# Substitutions in a minibinder against a DUF1801 domain protein

The target was a DUF1801 domain-containing protein from an Actinomycetes bacterium.

Target sequence: MTKAEVTAHLKKFDQPQRAALEEVRKTISAALPGCKEVIKYGIPTFMLNGEAVIGLDGFSKHNSVFPYSGSFNSRMKDELATYAKTKGSIHFDRDKPMPKGLLRKIVKERLRQMQEV

Starting minibinder sequence: DDEDEASDFEHILRIFLADLLKVIEEDEDDDEKFQKIFKFIDKIQNLIEKFKNIIPEEIITKMEKEIKKLIRMFLEAADED

In silico complex, binder last:
Amino acid sequence: MTKAEVTAHLKKFDQPQRAALEEVRKTISAALPGCKEVIKYGIPTFMLNGEAVIGLDGFSKHNSVFPYSGSFNSRMKDELATYAKTKGSIHFDRDKPMPKGLLRKIVKERLRQMQEV
Amino acid sequence: DDEDEASDFEHILRIFLADLLKVIEEDEDDDEKFQKIFKFIDKIQNLIEKFKNIIPEEIITKMEKEIKKLIRMFLEAADED
Repeated sequence: MTKAEVTAHLKKFDQPQRAALEEVRKTISAALPGCKEVIKYGIPTFMLNGEAVIGLDGFSKHNSVFPYSGSFNSRMKDELATYAKTKGSIHFDRDKPMPKGLLRKIVKERLRQMQEV
Repeated sequence: DDEDEASDFEHILRIFLADLLKVIEEDEDDDEKFQKIFKFIDKIQNLIEKFKNIIPEEIITKMEKEIKKLIRMFLEAADED
């Protein structure tokens, strides 16, 4: 049911933006076995063990990945050097997904961050 | 009366929204601020769930819309209209 809510949320975006978001969604899901997809804070969010790992959403001029951390982006400074960012988001092209390899690194590093005390 | 009860619940929820905005605007370390914001949102959502049978649905919808707006502002620059 919650996957269906995320699918419904993404359907409001026109192509090719919707396909770009769905491709990123698919890649993150594959990198997080056992995750639950929900709408949390009004945002498609990947949950693991009751914790929000990463969010994903589209905007009129870009898309965003949300690590739900104000310090995450500095952990991957070199890998994210060419991406526009805020403290809470990583922006990517409206019409083109982030590379799968980068997405897998982002997921792994976010999980590593969440395991730290 | 039902209208007075709806006004009372709306007032309480507006107080929570104002507190959330205050947390968003605090000059704190980014990770501490993120933790405060998400803890606060979880608290509001739990409260709404606990009292959802009493709170008018139109108030719940309004509150969730405002929470969504504030979170997006926090995570991003203002959305393009």

All structures and effects on binding were computed in silico, not measured.

## 1. R72T

R72T, in binder helix 3, was predicted to improve binding. The arginine had formed a salt bridge with target D57 and rested against target F59. Threonine kept only the F59 contact, but binder K68 took over the salt bridge, hydrogen-bonded to the backbone of target G42 and no longer lay near the like-charged target K12. The shorter side chain may have freed D57 for a better-placed partner. This variant became the parent sequence.

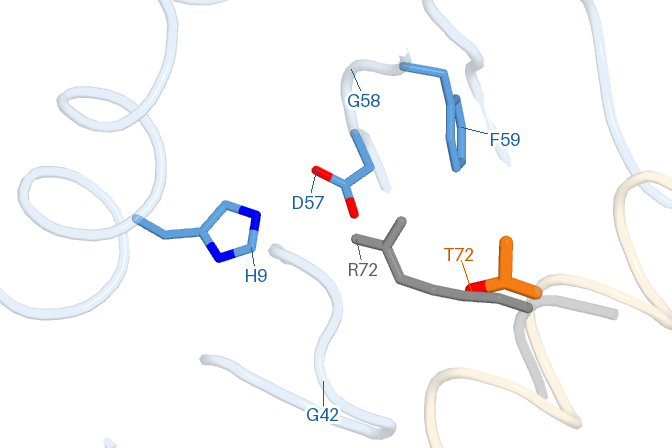
R72T near target D57 and F59, with the old side chain in gray, the new one in orange and target residues in blue. In every panel, a dashed line is a polar contact in that particular model; the text follows the consensus of the predictions, so the two can differ.

## 2. I41G and K68Y

Together, I41G in helix 2 and K68Y in helix 3 were predicted to boost binding. Glycine only grazed target Y41, which the isoleucine had leaned on, while binder F38, D42 and I67 gained contacts with that residue. The new tyrosine traded the lysine's salt bridge with target D57 for a hydrogen bond and lay against target Y41, G42 and I43. Removing bulk may have let the target's Y41 loop settle between the helices, although neither substitution was tested alone. Both were carried forward.

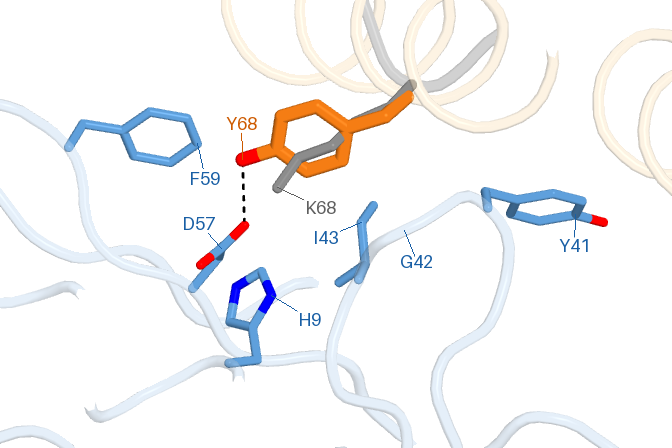
K68Y beside target Y41, G42, I43 and D57.

## 3. F34E and I71M

Binding was predicted to improve with F34E in helix 2 and I71M in helix 3. The phenylalanine had covered target S69, G70, K87 and G88. Glutamate kept the S69 contact and hydrogen-bonded to the G70 backbone, a plausible fit for a polar loop. Methionine, like isoleucine, lay against target Y41. Elsewhere, binder K52 gained a salt bridge with target E5, and binder D31 lost its hydrogen bonds to target G70 and S71. The pair entered the parent sequence, their separate contributions unknown.

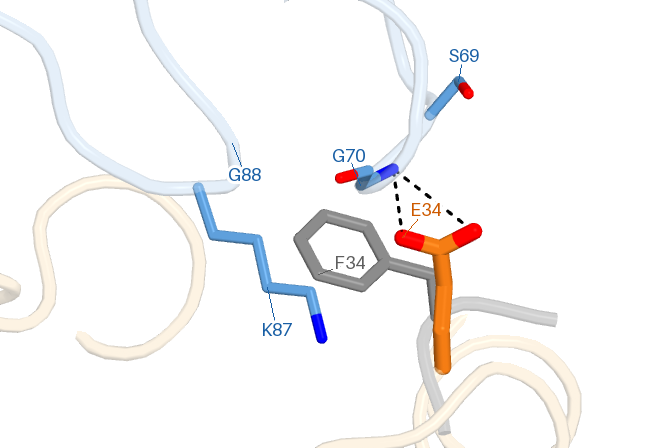
F34E with target S69, G70, K87 and G88.

## 4. Y68V

The binder substitution Y68V was predicted to impair binding severely. Tyrosine had stretched along target Y41, G42 and I43 to hydrogen-bond with D57. The valine variant could not be placed reliably on the target, so its contacts were unknown. A short, nonpolar side chain presumably could neither span this surface nor satisfy the aspartate. The parent sequence was kept.

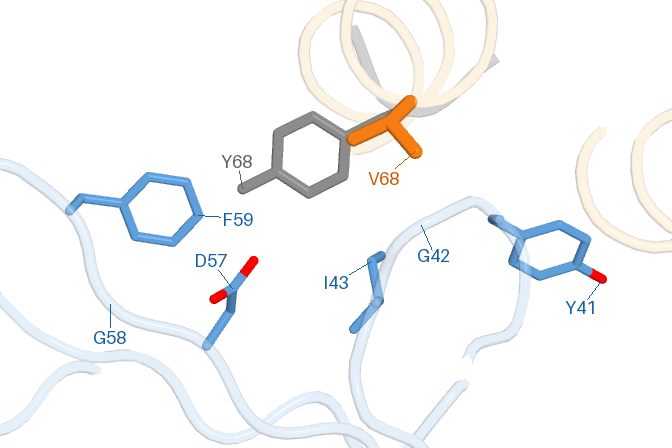
Y68V laid onto the parent's pose, near target Y41, G42, I43 and D57.

## 5. I67V and E76T

Combining I67V and E76T, both in helix 3, was predicted to diminish binding sharply. Valine lost the isoleucine's contact with target Y41. Binder E76 had lain against target F59, F66 and H91 and hydrogen-bonded to H62, S64 and H91, whereas threonine touched only F66. Binder T72 also lost its contact with target F59. Losing the glutamate's polar network was a likely cause, but I67V may have contributed. Neither was retained.

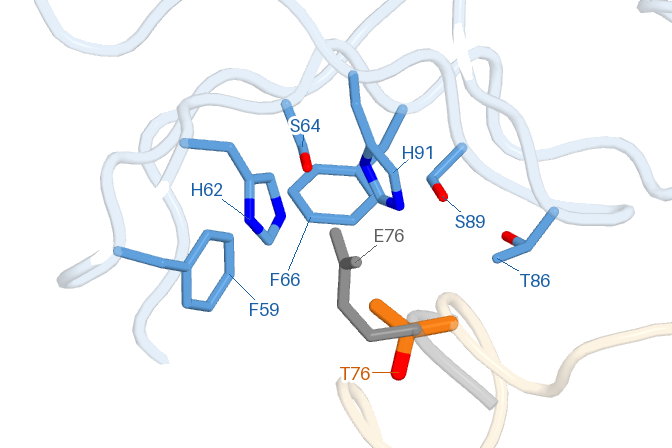
E76T among target F59, H62, S64, F66 and H91.

## 6. Y68A and D81S

Y68A, paired with D81S at the binder's C-terminus, was predicted to impair binding greatly. Alanine touched only target G42, giving up the tyrosine's contacts with Y41, I43 and D57. A new hydrogen bond from binder E76 to target S89 did not compensate. Position 81 had no stable target contact before or after, so the shortening at 68 was the likelier cause, consistent with Y68V. The variant was discarded.

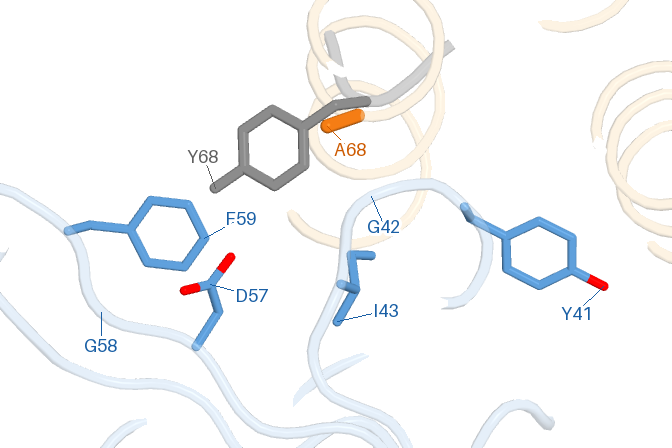
Y68A near target Y41, G42, I43 and D57.

## 7. Y68R

Predicted binding was essentially unchanged by Y68R in the binder. Arginine gave up the tyrosine's packing against target Y41 and I43 but stayed on G42, formed a salt bridge with D57 and hydrogen-bonded to the G58 backbone. Its own backbone also bonded to that of target Y41. These polar contacts apparently offset the lost ring, suggesting that reaching D57 mattered more than aromatic character. The parent sequence kept tyrosine.

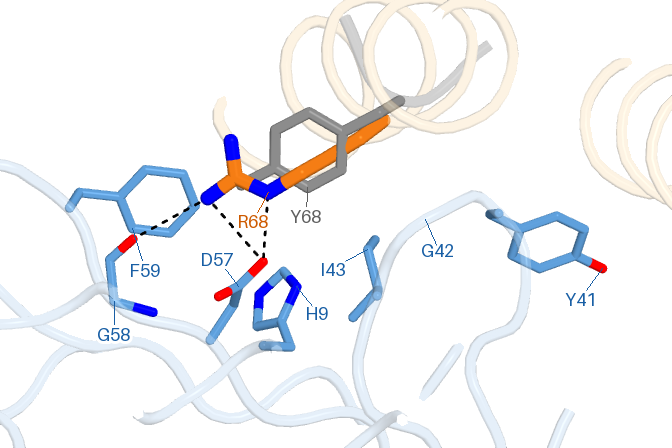
Y68R with target Y41, G42, D57 and G58.

## 8. N46D

N46D, in helix 2, was predicted to leave binding about the same. Neither asparagine nor aspartate made a lasting contact with the target, so the added charge probably had nothing to act on. It was not carried forward.

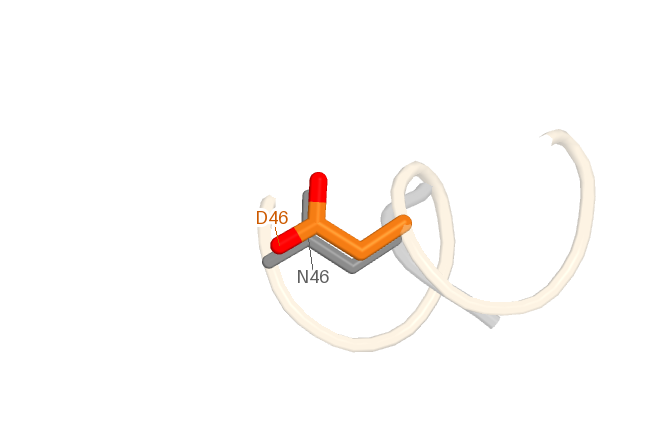
N46D, with no target residue close enough to be drawn.

## 9. G41K and E76S

The variant with G41K in helix 2 and E76S in helix 3 was predicted to diminish binding drastically. No dependable model of its complex emerged. Lysine added bulk where glycine had only brushed target Y41, and serine was probably too short to preserve the glutamate's hydrogen bonds to target H62, S64 and H91. Either substitution could have been responsible, and both were dropped.

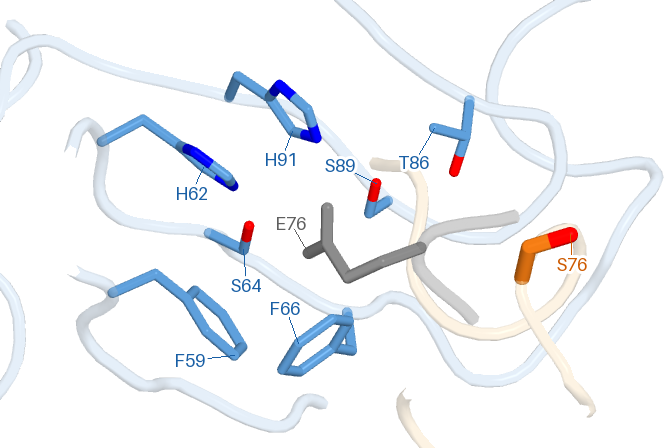
E76S laid onto the parent's pose, near target H62, S64, F66 and H91.

## 10. Q45S and Y68R

Q45S in helix 2, together with Y68R in helix 3, was predicted to boost binding. Serine kept the glutamine's hydrogen bond to the backbone of target Y41 without pressing against that residue. Arginine again replaced the tyrosine's broad packing with a salt bridge to target D57 and bonds to the Y41 and G58 backbones, although it now lay near the positive target K12. Binder E76 gained a hydrogen bond to target S89.

Because Y68R alone had been neutral, the gain pointed to Q45S, at least alongside arginine. Serine may have supplied the same bond with less crowding. This variant became the parent sequence.

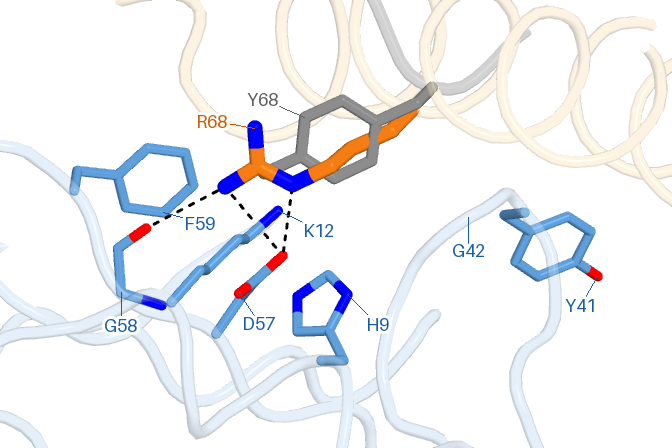
Y68R near target K12, Y41, G42, D57 and G58.

## 11. K52R

Little change in binding was predicted for K52R in helix 2. Arginine preserved the lysine's salt bridge with target E5 and added some packing against it. Either positive side chain seemed adequate, and the parent sequence kept lysine.

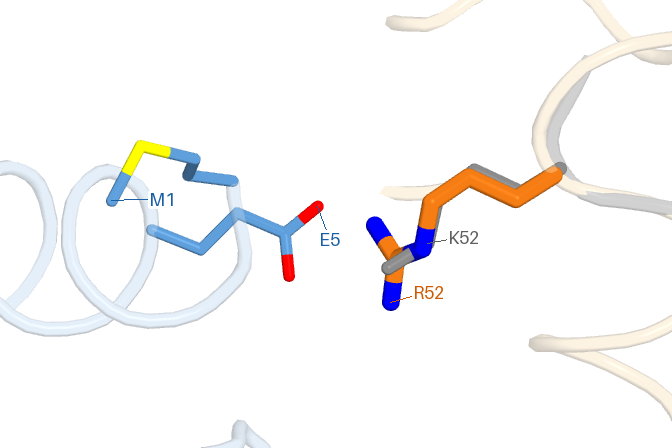
K52R near target M1 and E5.

## 12. F38L and S45Q

F38L and the reversion S45Q, both in helix 2, were predicted to impair binding substantially. Leucine still touched target Y41 and Y68, as phenylalanine had, and glutamine still bonded to the Y41 backbone. Elsewhere, binder K52 lost its salt bridge with target E5, binder R68 lost its backbone bond to target Y41, and binder D30 replaced D29 as the partner of target K87.

The reversion presumably undid the earlier gain from serine, and leucine may have fitted the target's tyrosines less well than a flat ring. The local contacts did not explain the size of the loss. Neither substitution was kept.

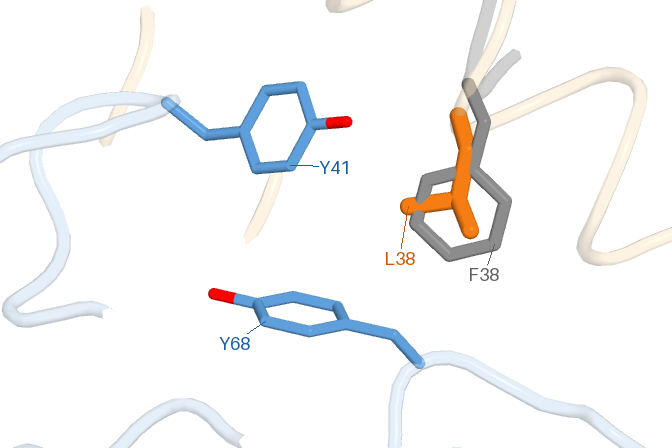
F38L against target Y41 and Y68.

## 13. D42S and A77S

D42S in helix 2, with A77S just after helix 3, was predicted to have no appreciable effect on binding. The aspartate had made a salt bridge with target K40 and both touched and hydrogen-bonded to target Y41. Serine hydrogen-bonded to both residues, suggesting that a neutral polar group could serve here. Position 77 only skimmed target T86 in either form. The parent sequence stayed as it was.

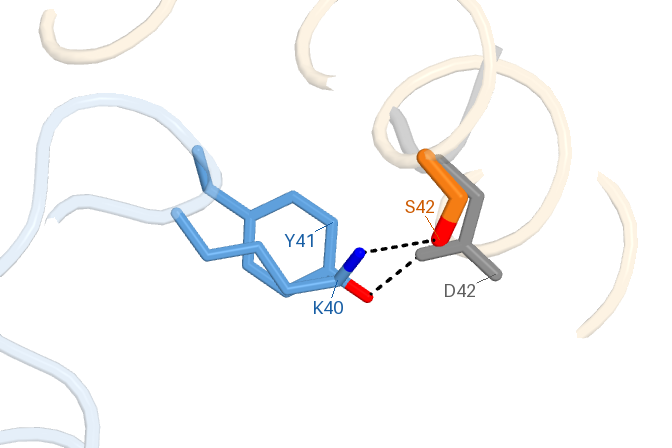
D42S beside target K40 and Y41.

## 14. D42A and D79N

With D42A in helix 2 and D79N in the binder's tail, binding was predicted to diminish steeply. The variant's position on the target was too uncertain to assign contacts. Unlike serine, alanine had no side-chain group able to hydrogen-bond to target K40 or Y41. Asparagine removed a negative charge beside target K87, which D79 had touched and bonded to through the target's backbone. The effects could not be separated, and the variant was set aside.

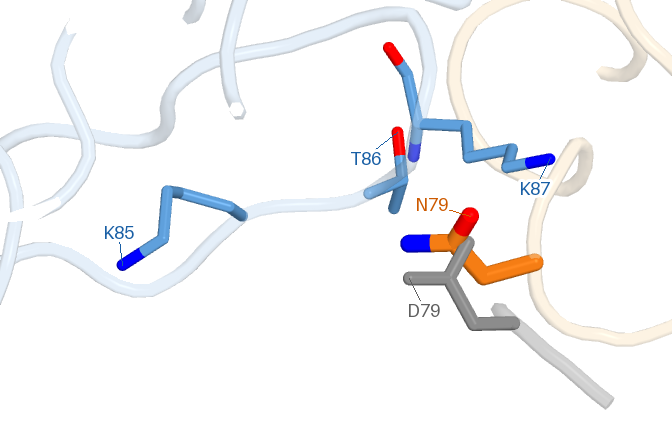
D79N near target K85, T86 and K87.

## 15. E25N and D30N

E25N in helix 1 and D30N in the following loop were predicted to leave binding largely unaltered. Neither position held a persistent target contact before or after, which probably explained why removing their charges mattered little. They were not adopted.

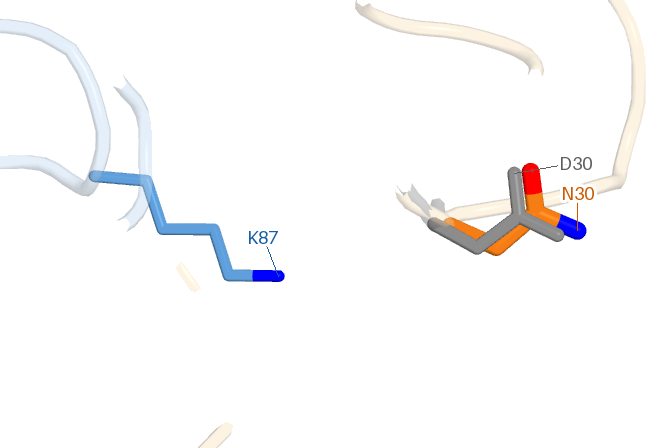
D30N with target K87.

## 16. I12T and F38Y

Predicted binding remained similar with I12T in helix 1 and F38Y in helix 2. Position 12 stayed clear of the target. Tyrosine lay against target Y41 and Y68 as phenylalanine had, and its hydroxyl brought no new bond, while binder E76 lost its hydrogen bond to target S89. Either aromatic ring seemed to fit. The parent sequence was retained.

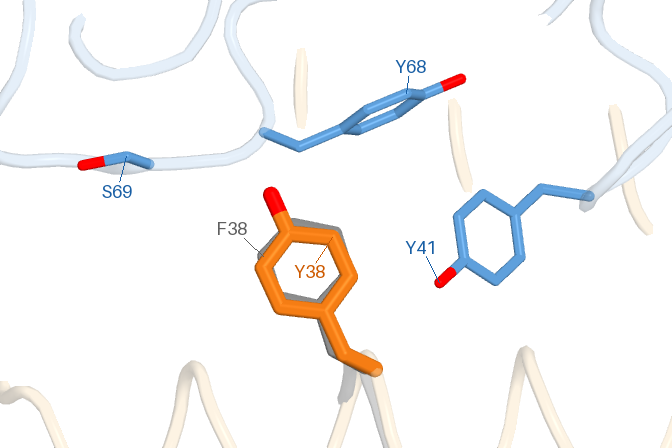
F38Y with target Y41, Y68 and S69.

## Final design and what the predictions favor

The best design overall was variant 10, which differed from the start by F34E, I41G, Q45S, K68R, I71M and R72T. Its interface was modelled with confidence, and it was predicted to bind far better than the starting design.

Final sequence: DDEDEASDFEHILRIFLADLLKVIEEDEDDDEKEQKIFKFGDKISNLIEKFKNIIPEEIITKMEKEIRKLMTMFLEAADED

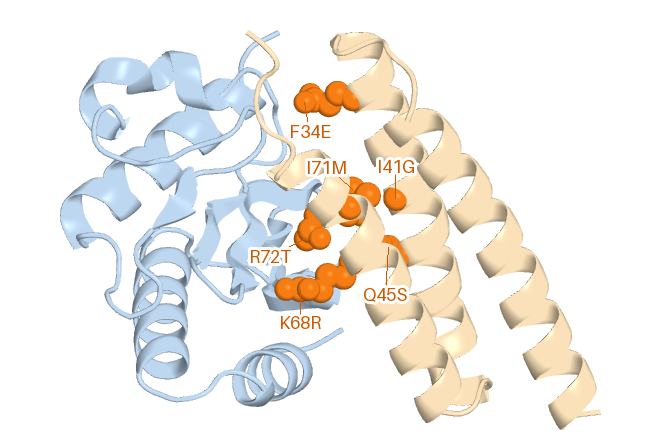
The final complex, with the target in pale blue, the binder in pale orange and side chains that differ from the start as orange spheres.

The predictions favored a close fit of binder helices 2 and 3 around target Y41. The preferred arrangement had an aromatic ring at binder 38, hydrophobic side chains at 67 and 71, glycine at 41 and serine at 45. Aspartate or serine at 42 supplied polar contacts to target K40 and Y41.

Target D57 was best served by a long side chain with a polar tip at binder 68, either arginine or tyrosine, with the smaller threonine at 72 against target F59. Farther along helix 3, binder L75 lay on target F66 and Y68, and binder E76 reached target H62, S64, S89 and H91. At the edges, the favored design paired glutamate at 34 with the target's S69–G70 loop, a positive residue at 52 with target E5, and aspartates at 29 and 79 with target K87.

The predictions argued most directly against a short, nonpolar side chain at binder 68. They also cautioned against shortening E76 or I67, putting lysine at 41, leucine at 38, glutamine at 45 or alanine at 42, and neutralizing D79, although each of those losses arose in a paired substitution. Changes at binder positions 12, 25, 30 and 46, which lacked stable target contacts, offered no predicted gain.